# Mutation by mutation: a minibinder against a BON domain-containing protein

The target is a BON domain-containing protein from Neomegalonema.

Target sequence: MPLLSKPRLVSPALLAAALALSGCAATPGPASSGYTPLRAMGSAADDTGIRIGVESRLVSLGTFSSVTVRVFRGRVLLVGRVPDAETRALAMRAALSATGVREVLNELIVGPPVGTLANIEDLRISTQVRAGLLANANINQGNYDVTTSDGVVHLLGVTPSEVELRLAAESASRVLGVRNVQIHVLSATDPRAGF

Starting minibinder sequence: MSDDNFIEITIRDDRGNTYTFWVFRNPHPQSPPPRMMVFILRNGRALSGHAVESDDDLRDFFREYGVDDIFDRFKRELDRALQ

In silico complex, binder last:
Amino acid sequence: MPLLSKPRLVSPALLAAALALSGCAATPGPASSGYTPLRAMGSAADDTGIRIGVESRLVSLGTFSSVTVRVFRGRVLLVGRVPDAETRALAMRAALSATGVREVLNELIVGPPVGTLANIEDLRISTQVRAGLLANANINQGNYDVTTSDGVVHLLGVTPSEVELRLAAESASRVLGVRNVQIHVLSATDPRAGF
Amino acid sequence: MSDDNFIEITIRDDRGNTYTFWVFRNPHPQSPPPRMMVFILRNGRALSGHAVESDDDLRDFFREYGVDDIFDRFKRELDRALQ
């Protein structure tokens, strides 16, 4: 429902051509009951259950306070800070052991926790990146999870095309304060995407 | 005319390797100094983009990805596209 003000300007022909099987074409309205985002297509992973399982294991390690867990179709992204390399390796192992995890993308940085101002800046960046994706009619923002840590934007997801990925990367790049953009996005045709 | 915020640069080295870069110009003129984001594509897939504020930043990026041998060619193409 956050798309109520979304312009209905363009039906992305590329997306419509690639994904006609499940109600496909970018419809002009939010009432299209046939629309299925790439996260949910096919054998949808239980990403919420996977995230909770990973998070609960990280809490048990006692080092969860600065770690963010994102999951997209069983691919788990770990971002944030841990105190040492041993803890980083333990977090990787804990995430790999959670039920339903297909892959772990360990982007944890070894270092002291950041302060409140740095966290607020990362939140602003993430919010503005998400808003930019939502505002672009040629991007299905549901294809991309956005997380920012230390001014580095991580895009996690699956894309129907290189063109859409380029537009998403461009949108992230336009946000003031972004230092780096890391792409953890697979093509919808990649076997690792699980379609 | 040449104020496009997106530039794609493809460089072929003498060994037949092809390197593709996405350059996104920062349209915020009040940000000091003007910056751009430079992405490298590996095997046709975008991997990482870095903020570039200076030629030194750009050289560091190229060194990090092991492509410093094509830096001068890239820089010529970029400068041409920015004119």

Every structure and every change in binding described here is computed; nothing has been measured in a laboratory.

## 1. Phe24Leu with His50Tyr

The starting design is the first incumbent. Phe24, on the binder's second strand, lies against the target's helical residues Arg166, Ala169 and Glu170. His50, on the fourth strand, rests on the target's Asn180. This candidate changes both, Phe24 to leucine and His50 to tyrosine.

The Phe24Leu and His50Tyr variant is predicted to be a far weaker binder than the incumbent, which stays unchanged. The model finds no reliable placement for it, so no new contacts can be read. Leucine lacks phenylalanine's aromatic ring, which may cost contact with the helix, but the pairing hides each mutation's share.

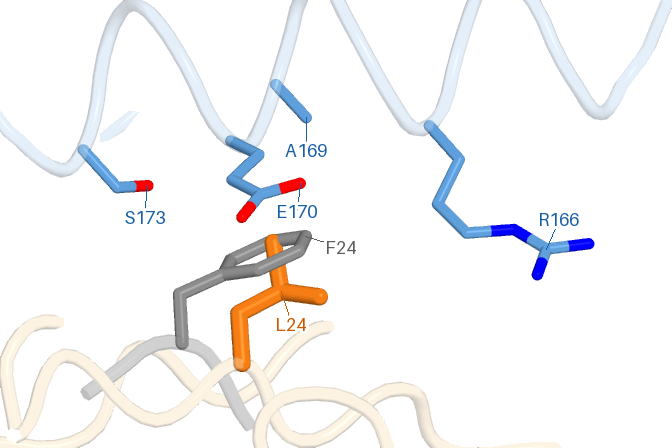
Close-up of Phe24Leu, with the old side chain in gray, the new one in orange and the target's Arg166, Ala169, Glu170 and Ser173 in blue. Throughout, dashed lines are the polar contacts of just the one model drawn; some don't hold up in repeat predictions, and the text doesn't count them.

## 2. Pro27Leu

Pro27 sits in a binder loop and only grazes the target's Arg174, at the end of a helix. The candidate replaces it with leucine.

Against the incumbent, Pro27Leu likely wins on binding, by a plain margin, and it is carried forward. Leu27 now rests on both Ser173 and Arg174 of the target. Elsewhere, the side chain of the binder's Arg35 gains a hydrogen bond to the backbone of the target's Val178. A likely reason is that leucine's longer nonpolar side chain covers more of the target than proline does.

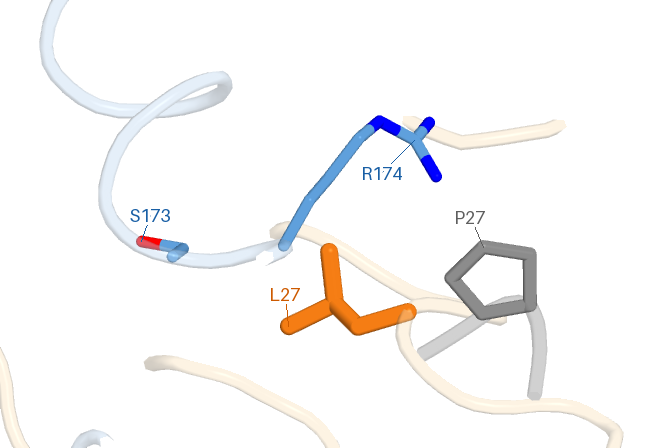
Close-up of Pro27Leu beside the target's Ser173 and Arg174.

## 3. Phe39Leu with Tyr65Ile

Phe39, on the binder's third strand, touches the target's Ala169 on a helix and Val181 and Ile183 on a strand. Tyr65, on the binder's first helix, brushes the target's Gln182. Here Phe39 becomes leucine and Tyr65 becomes isoleucine.

Judged against the incumbent, the pair is predicted to confer greatly diminished binding to the target, and neither mutation is kept. The modelled complex is too uncertain to show what the new residues touch. Both mutations remove an aromatic ring, and the loss at Phe39, which has the fuller contacts, may matter more. The candidate cannot separate them.

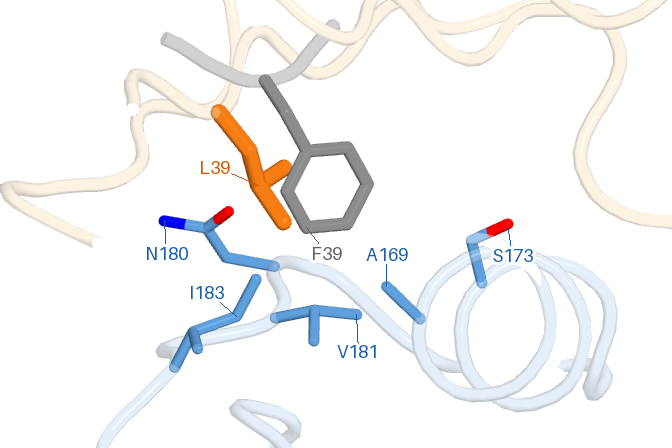
Close-up of Phe39Leu with the target's Ala169, Ser173, Asn180, Val181 and Ile183.

## 4. Trp22Ser

Trp22, on the binder's second strand, lies across the target's Glu162, Leu165 and Arg166, all on one helix. The candidate puts serine there and changes nothing else.

Applied to the incumbent, Trp22Ser is predicted to disfavor binding strongly, so tryptophan remains. No dependable pose emerges for the variant. Serine is small and polar, and it probably cannot replace the broad aromatic surface that tryptophan lays on the helix. With a single mutation, the predicted loss belongs to this position.

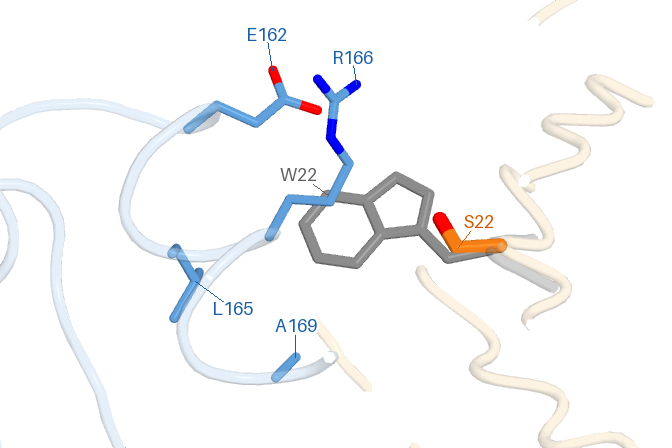
Close-up of Trp22Ser, laid onto the earlier design's pose, with the target's Glu162, Leu165, Arg166 and Ala169.

## 5. Leu27Ile with Phe39Arg

Leu27, in the loop, rests on the target's Ser173 and Arg174. Phe39 still contacts Ala169, Val181 and Ile183. This candidate makes Leu27 isoleucine and Phe39 arginine.

The Leu27Ile and Phe39Arg variant is predicted to be a far weaker binder than the incumbent, and both original residues stay. The model gives no trustworthy interface to inspect. Arginine brings a positive charge to a largely nonpolar patch, a plausible source of trouble. Whether isoleucine contributes is left open.

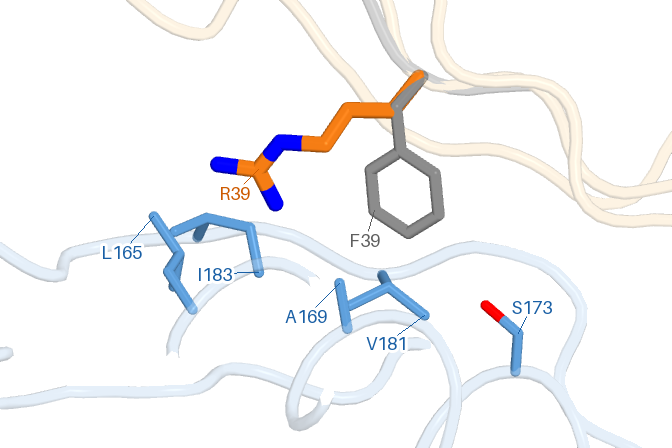
Close-up of Phe39Arg, laid onto the earlier design's pose, with the target's Leu165, Ala169, Ser173, Val181 and Ile183.

## 6. Leu41Met with Arg45Gln

Leu41, on the binder's third strand, just reaches the target's Glu162. Arg45, on the fourth, lies against the target's Arg192, placing two positive charges close together. The candidate swaps in methionine at 41 and glutamine at 45.

Against the incumbent, Leu41Met with Arg45Gln likely ties on binding, and neither mutation is adopted. Met41 has the same slight contact with Glu162, while Gln45 touches Arg192 only lightly. The binder's Arg35 also loses its hydrogen bond to the backbone of Val178. Glutamine removes a charge repulsion but also gives up contact, which may explain the balance.

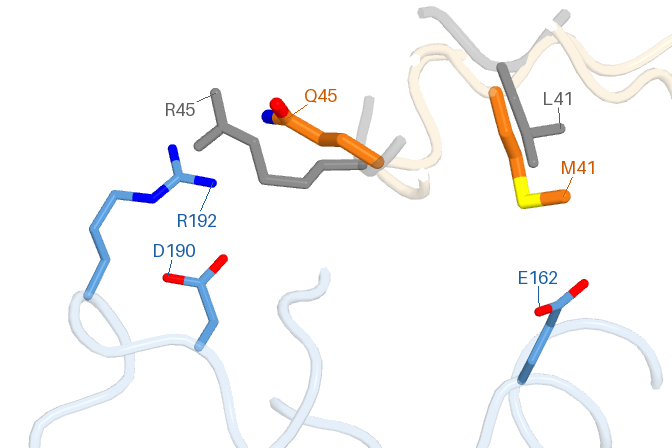
Close-up of Arg45Gln and Leu41Met with the target's Glu162, Asp190 and Arg192.

## 7. Phe24Leu with Leu27Gln

Phe24 contacts the target's Arg166, Ala169 and Glu170, and Leu27 covers Ser173 and Arg174. This candidate combines leucine at 24 with glutamine at 27.

Judged against the incumbent, the combination is predicted to confer greatly diminished binding to the target, so Phe24 and Leu27 remain. Its contacts cannot be read with any confidence. One mutation removes an aromatic ring and the other puts a polar group in place of a nonpolar one. Either change could hurt, and nothing here divides the blame.

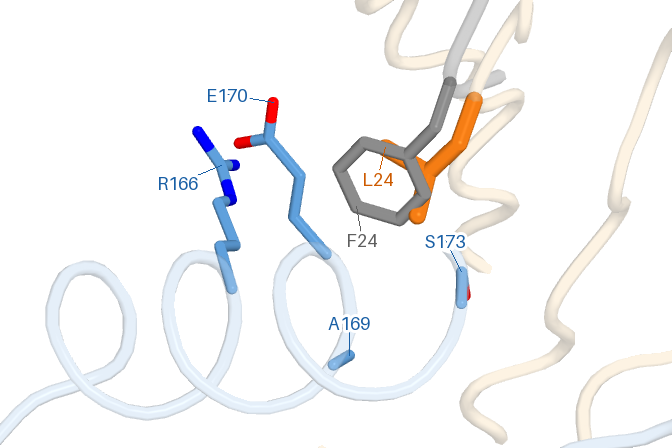
Close-up of Phe24Leu with the target's Arg166, Ala169, Glu170 and Ser173.

## 8. Asn5Ser with Leu47Glu

Asn5, in a binder loop, lightly touches the target's Arg174. Leu47, on the fourth strand, shares a backbone-to-backbone hydrogen bond with the target's Ile183 and also lays its side chain there. The candidate introduces serine at 5 and glutamate at 47.

Applied to the incumbent, the pair is predicted to be binding-neutral, and the incumbent is left as it is. Ser5 makes light contact with Glu170 and Arg174. Glu47 loses the side-chain contact with Ile183 but keeps the backbone hydrogen bond. That surviving bond may be why so different a side chain is tolerated.

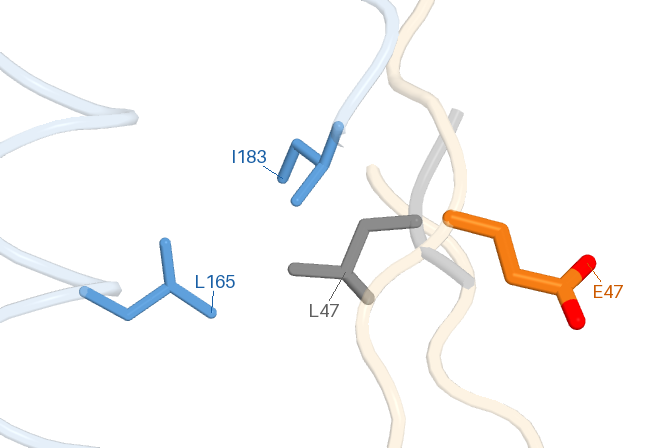
Close-up of Leu47Glu with the target's Leu165 and Ile183.

## 9. Gln30Leu with Ser48Ala

Gln30, in a loop, has no steady contact with the target. Ser48, on the binder's fourth strand, makes a hydrogen bond to the target's Gln182. Here Gln30 becomes leucine and Ser48 becomes alanine.

The Gln30Leu and Ser48Ala variant is predicted to be a far stronger binder than the incumbent, and both mutations are carried forward. Leu30 still has no steady contact, while Ala48 rests against Gln182 without the hydrogen bond. Elsewhere, the binder's Arg45 gains a salt bridge with Asp190 and Tyr65 a hydrogen bond to Gln182, though Met37 loses its contact with Asn180. The new polar contacts may help, but they do not clearly account for so large a gain, nor show which mutation drives it.

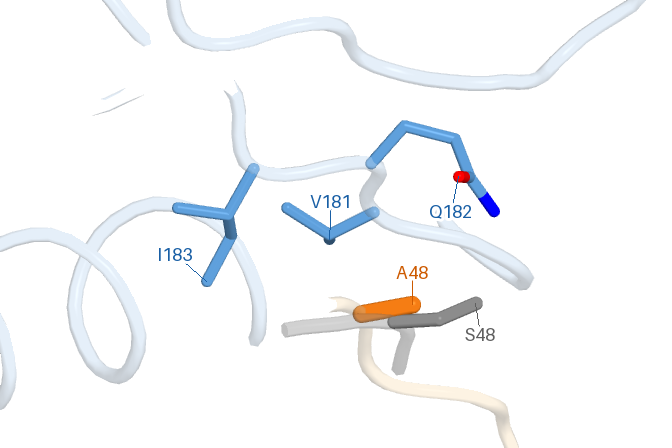
Close-up of Ser48Ala with the target's Val181, Gln182 and Ile183.

## 10. His28Gly with Gly49Gln

His28, in a binder loop, contacts the target's Arg174 and Leu176, and its side chain hydrogen-bonds to the backbone of Arg174. Gly49, on the fourth strand, pairs with Val181 through a backbone-to-backbone hydrogen bond. The candidate places glycine at 28 and glutamine at 49.

Against the incumbent, His28Gly with Gly49Gln likely loses on binding, and by a wide margin; both are dropped. The predicted complex is too unsure for its contacts to be listed. Glycine removes a side chain that was in use, while glutamine adds bulk where there was none. Both are possible causes, and they remain entangled.

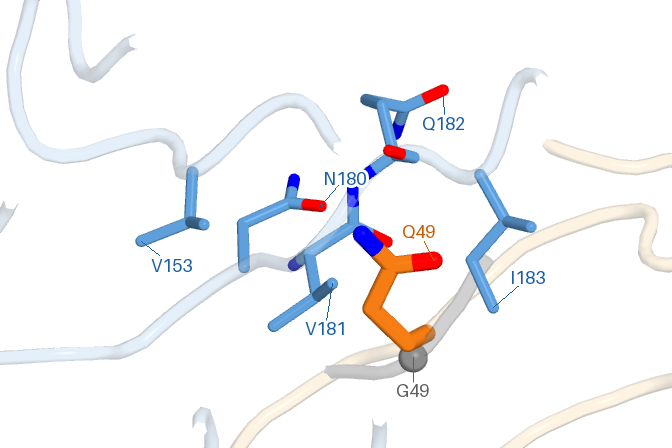
Close-up of Gly49Gln, laid onto the earlier design's pose, with the target's Val153, Asn180, Val181, Gln182 and Ile183.

## 11. Pro34Asp with His50Gln

Pro34, in a loop, makes no steady contact with the target. His50 skims Arg179 and Asn180. This candidate changes Pro34 to aspartate and His50 to glutamine.

Judged against the incumbent, the pair is predicted to confer plainly improved binding to the target, and both mutations join the incumbent. Gln50 hydrogen-bonds to Asn180 and to the backbone of Arg179, while Asp34 still has no steady contact. The backbone of Gly49 gains a hydrogen bond to Asn180, and Leu30 now rests on Leu176. In exchange, His28 gives up its contacts with Arg174, and Arg45 its salt bridge with Asp190. Glutamine's polar side chain probably suits this stretch, though Asp34 may also contribute.

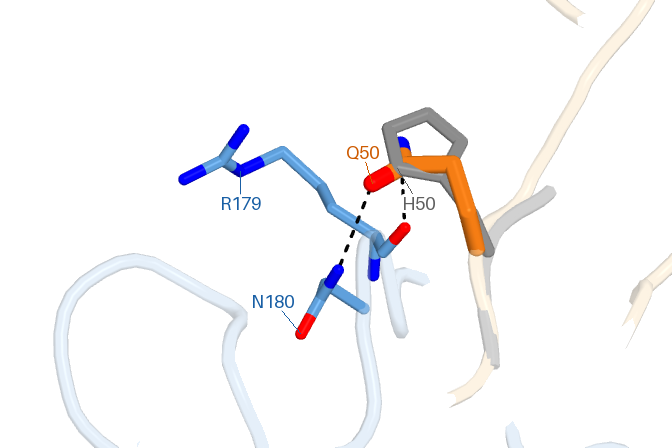
Close-up of His50Gln with the target's Arg179 and Asn180.

## 12. Met37Phe with Arg45Glu

Met37, on the binder's third strand, rests on the target's Ser173. Arg45 sits near two residues of like charge, the target's Arg75 and Arg192. The candidate installs phenylalanine at 37 and glutamate at 45.

Applied to the incumbent, the combination is predicted to be binding-neutral, so it is not taken up. Phe37 reaches Ser173, Val178, Asn180 and Val181, and Glu45 forms a salt bridge with Arg192 while sitting close to the like-charged Asp190. The added contacts look favorable, yet they bring no predicted gain, and the contacts do not explain why.

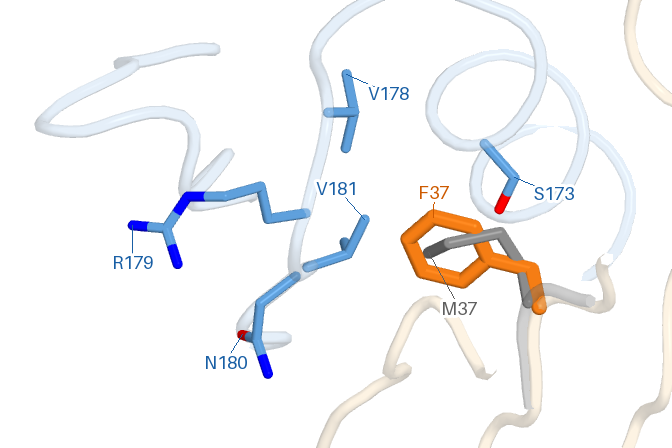
Close-up of Met37Phe with the target's Ser173, Val178, Arg179, Asn180 and Val181.

## 13. His28Leu with Phe39Ser

His28 now contacts only the target's Leu176, and Phe39 keeps its place against Ala169, Val181 and Ile183. The candidate has leucine at 28 and serine at 39.

The His28Leu and Phe39Ser variant is predicted to be a far weaker binder than the incumbent, and neither mutation is retained. The model cannot settle on an interface. Serine is small and polar, so it probably leaves the nonpolar patch poorly covered. The effect of leucine at 28 stays unknown.

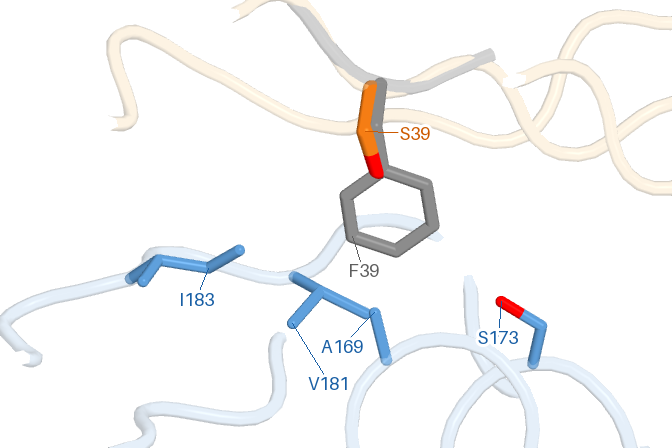
Close-up of Phe39Ser, laid onto the earlier design's pose, with the target's Ala169, Ser173, Val181 and Ile183.

## 14. Phe39Leu with Ala48Asn

Phe39 spans the target's Ala169, Val181 and Ile183. Ala48 lightly touches Val181, Gln182 and Ile183. This candidate combines leucine at 39 with asparagine at 48.

Against the incumbent, Phe39Leu with Ala48Asn likely loses on binding by a large margin, and both are set aside. This time the contacts can be read: Leu39 holds only Ile183, Asn48 rests on Gln182, and the binder shifts on the target. The backbones of Asn5, Arg25 and Asn26 gain hydrogen bonds to Arg174. Against that, Trp22 loses Ala169, Leu47 its backbone hydrogen bond with Ile183, and Gly49 its bond to Asn180. Leucine's smaller, nonaromatic side chain may hold the patch less well, but Asn48 could also prompt the shift.

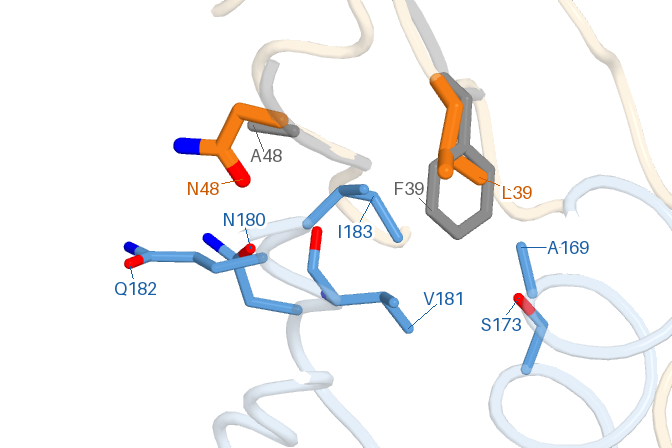
Close-up of Phe39Leu and Ala48Asn, with the old binder laid onto the new pose, beside the target's Ala169, Ser173, Asn180, Val181, Gln182 and Ile183.

## 15. Leu27Met

Leu27 covers the target's Ser173 and Arg174 from its loop. The candidate exchanges it for methionine, alone.

Judged against the incumbent, Leu27Met is predicted to confer no change in binding to the target, and leucine stays. Met27 touches the same two residues. Both side chains are nonpolar and similar in size, which probably makes them interchangeable here.

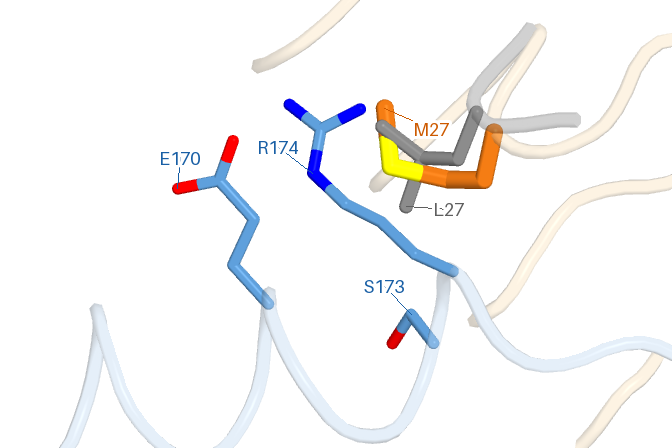
Close-up of Leu27Met with the target's Glu170, Ser173 and Arg174.

## 16. Arg35Leu with Gly49Trp

Arg35, in a loop, uses its side chain to hydrogen-bond to the backbone of the target's Val178. Gly49 makes backbone hydrogen bonds to Asn180 and Val181. Here Arg35 becomes leucine and Gly49 becomes tryptophan.

Applied to the incumbent, the pair is predicted to disfavor binding strongly, and both original residues remain. No new contacts can be trusted. Leucine cannot make arginine's hydrogen bond, and tryptophan's bulk may not fit beside the target strand. The two effects cannot be told apart.

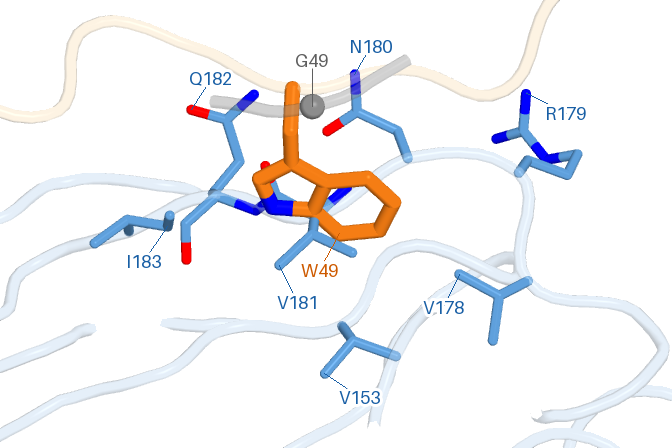
Close-up of Gly49Trp, laid onto the earlier design's pose, with the target's Val153, Val178, Arg179, Asn180, Val181, Gln182 and Ile183.

## 17. Gly49Val

Gly49 holds the same backbone hydrogen bonds to the target's Asn180 and Val181. This candidate tests valine there, with no second mutation.

The Gly49Val variant is predicted to be a far weaker binder than the incumbent, so glycine stays. The model offers no firm pose. Even this modest side chain probably takes up room that the close backbone pairing needs, and here no partner shares the blame.

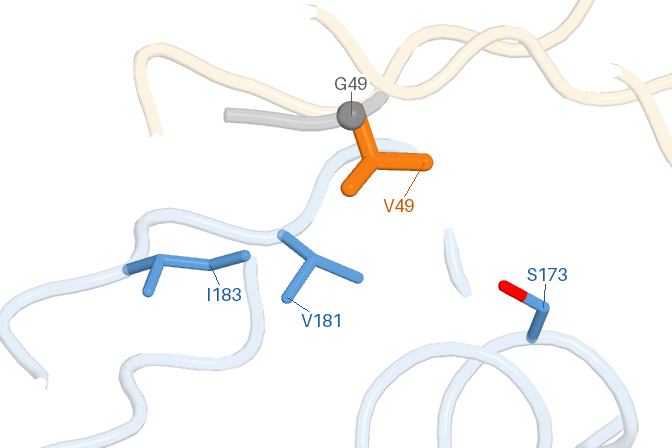
Close-up of Gly49Val, laid onto the earlier design's pose, with the target's Ser173, Val181 and Ile183.

## 18. Leu30His with Phe39Ala

Leu30 rests on the target's Leu176 from its loop, and Phe39 contacts Ala169, Val181 and Ile183. The candidate puts histidine at 30 and alanine at 39.

Against the incumbent, Leu30His with Phe39Ala likely loses on binding, again by a large margin, and neither is kept. The new interface cannot be resolved. Alanine is nonpolar but probably too small to fill phenylalanine's role. Histidine's part is unclear.

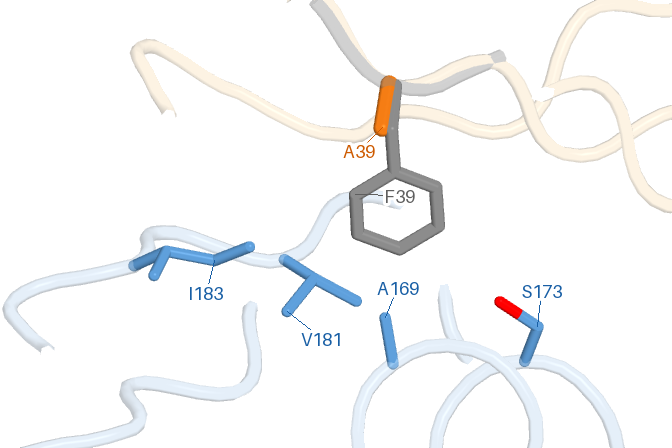
Close-up of Phe39Ala, laid onto the earlier design's pose, with the target's Ala169, Ser173, Val181 and Ile183.

## The best design and what this target wants

The overall best is the incumbent from candidate 11, which carries Pro27Leu, Gln30Leu, Pro34Asp, Ser48Ala and His50Gln. It is predicted to bind far more strongly than the starting design.

Final minibinder sequence: MSDDNFIEITIRDDRGNTYTFWVFRNLHPLSPPDRMMVFILRNGRALAGQAVESDDDLRDFFREYGVDDIFDRFKRELDRALQ

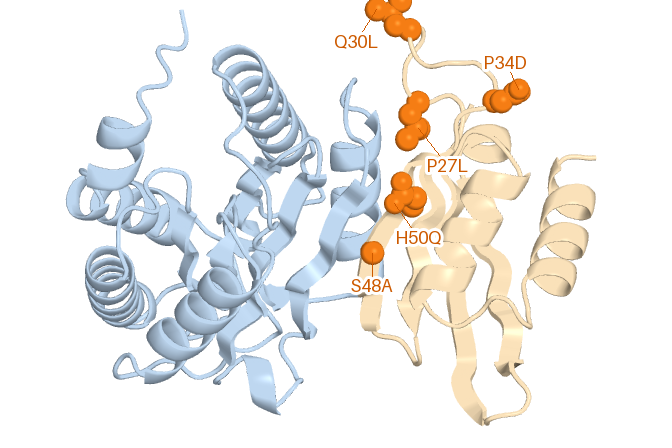
The whole final complex, with the target in pale blue, the binder in pale orange and the side chains that differ from the start as orange spheres.

The predictions favor large aromatic side chains against the target's helix and the neighboring strand. Trp22 has the clearest support, since serine fails there alone. Phe39 gives way to leucine, arginine, serine or alanine only in losing candidates, though always with a partner mutation. Phe24 looks similar, on thinner evidence from two paired trials with leucine.

Position 49 favors glycine: valine fails alone, and glutamine and tryptophan fail in pairs. The binder's fourth strand pairs with the target backbone here, so added side chains are best avoided. Beside it, alanine at 48 and glutamine at 50 each arrive in a winning pair, so their individual value is likely but unproven.

At position 27, a nonpolar side chain that reaches Ser173 and Arg174 is favored. Leucine improves on proline, and methionine matches it; isoleucine and glutamine appear only in losing pairs that leave their own effects unclear. Positions 45 and 47 look more forgiving, as changes of charge there end in predicted ties, though always alongside another mutation.

The advice, as far as predictions go, is to keep the aromatic residues, leave the glycine bare, and look for gains in the loops and at the edges of the strand pairing.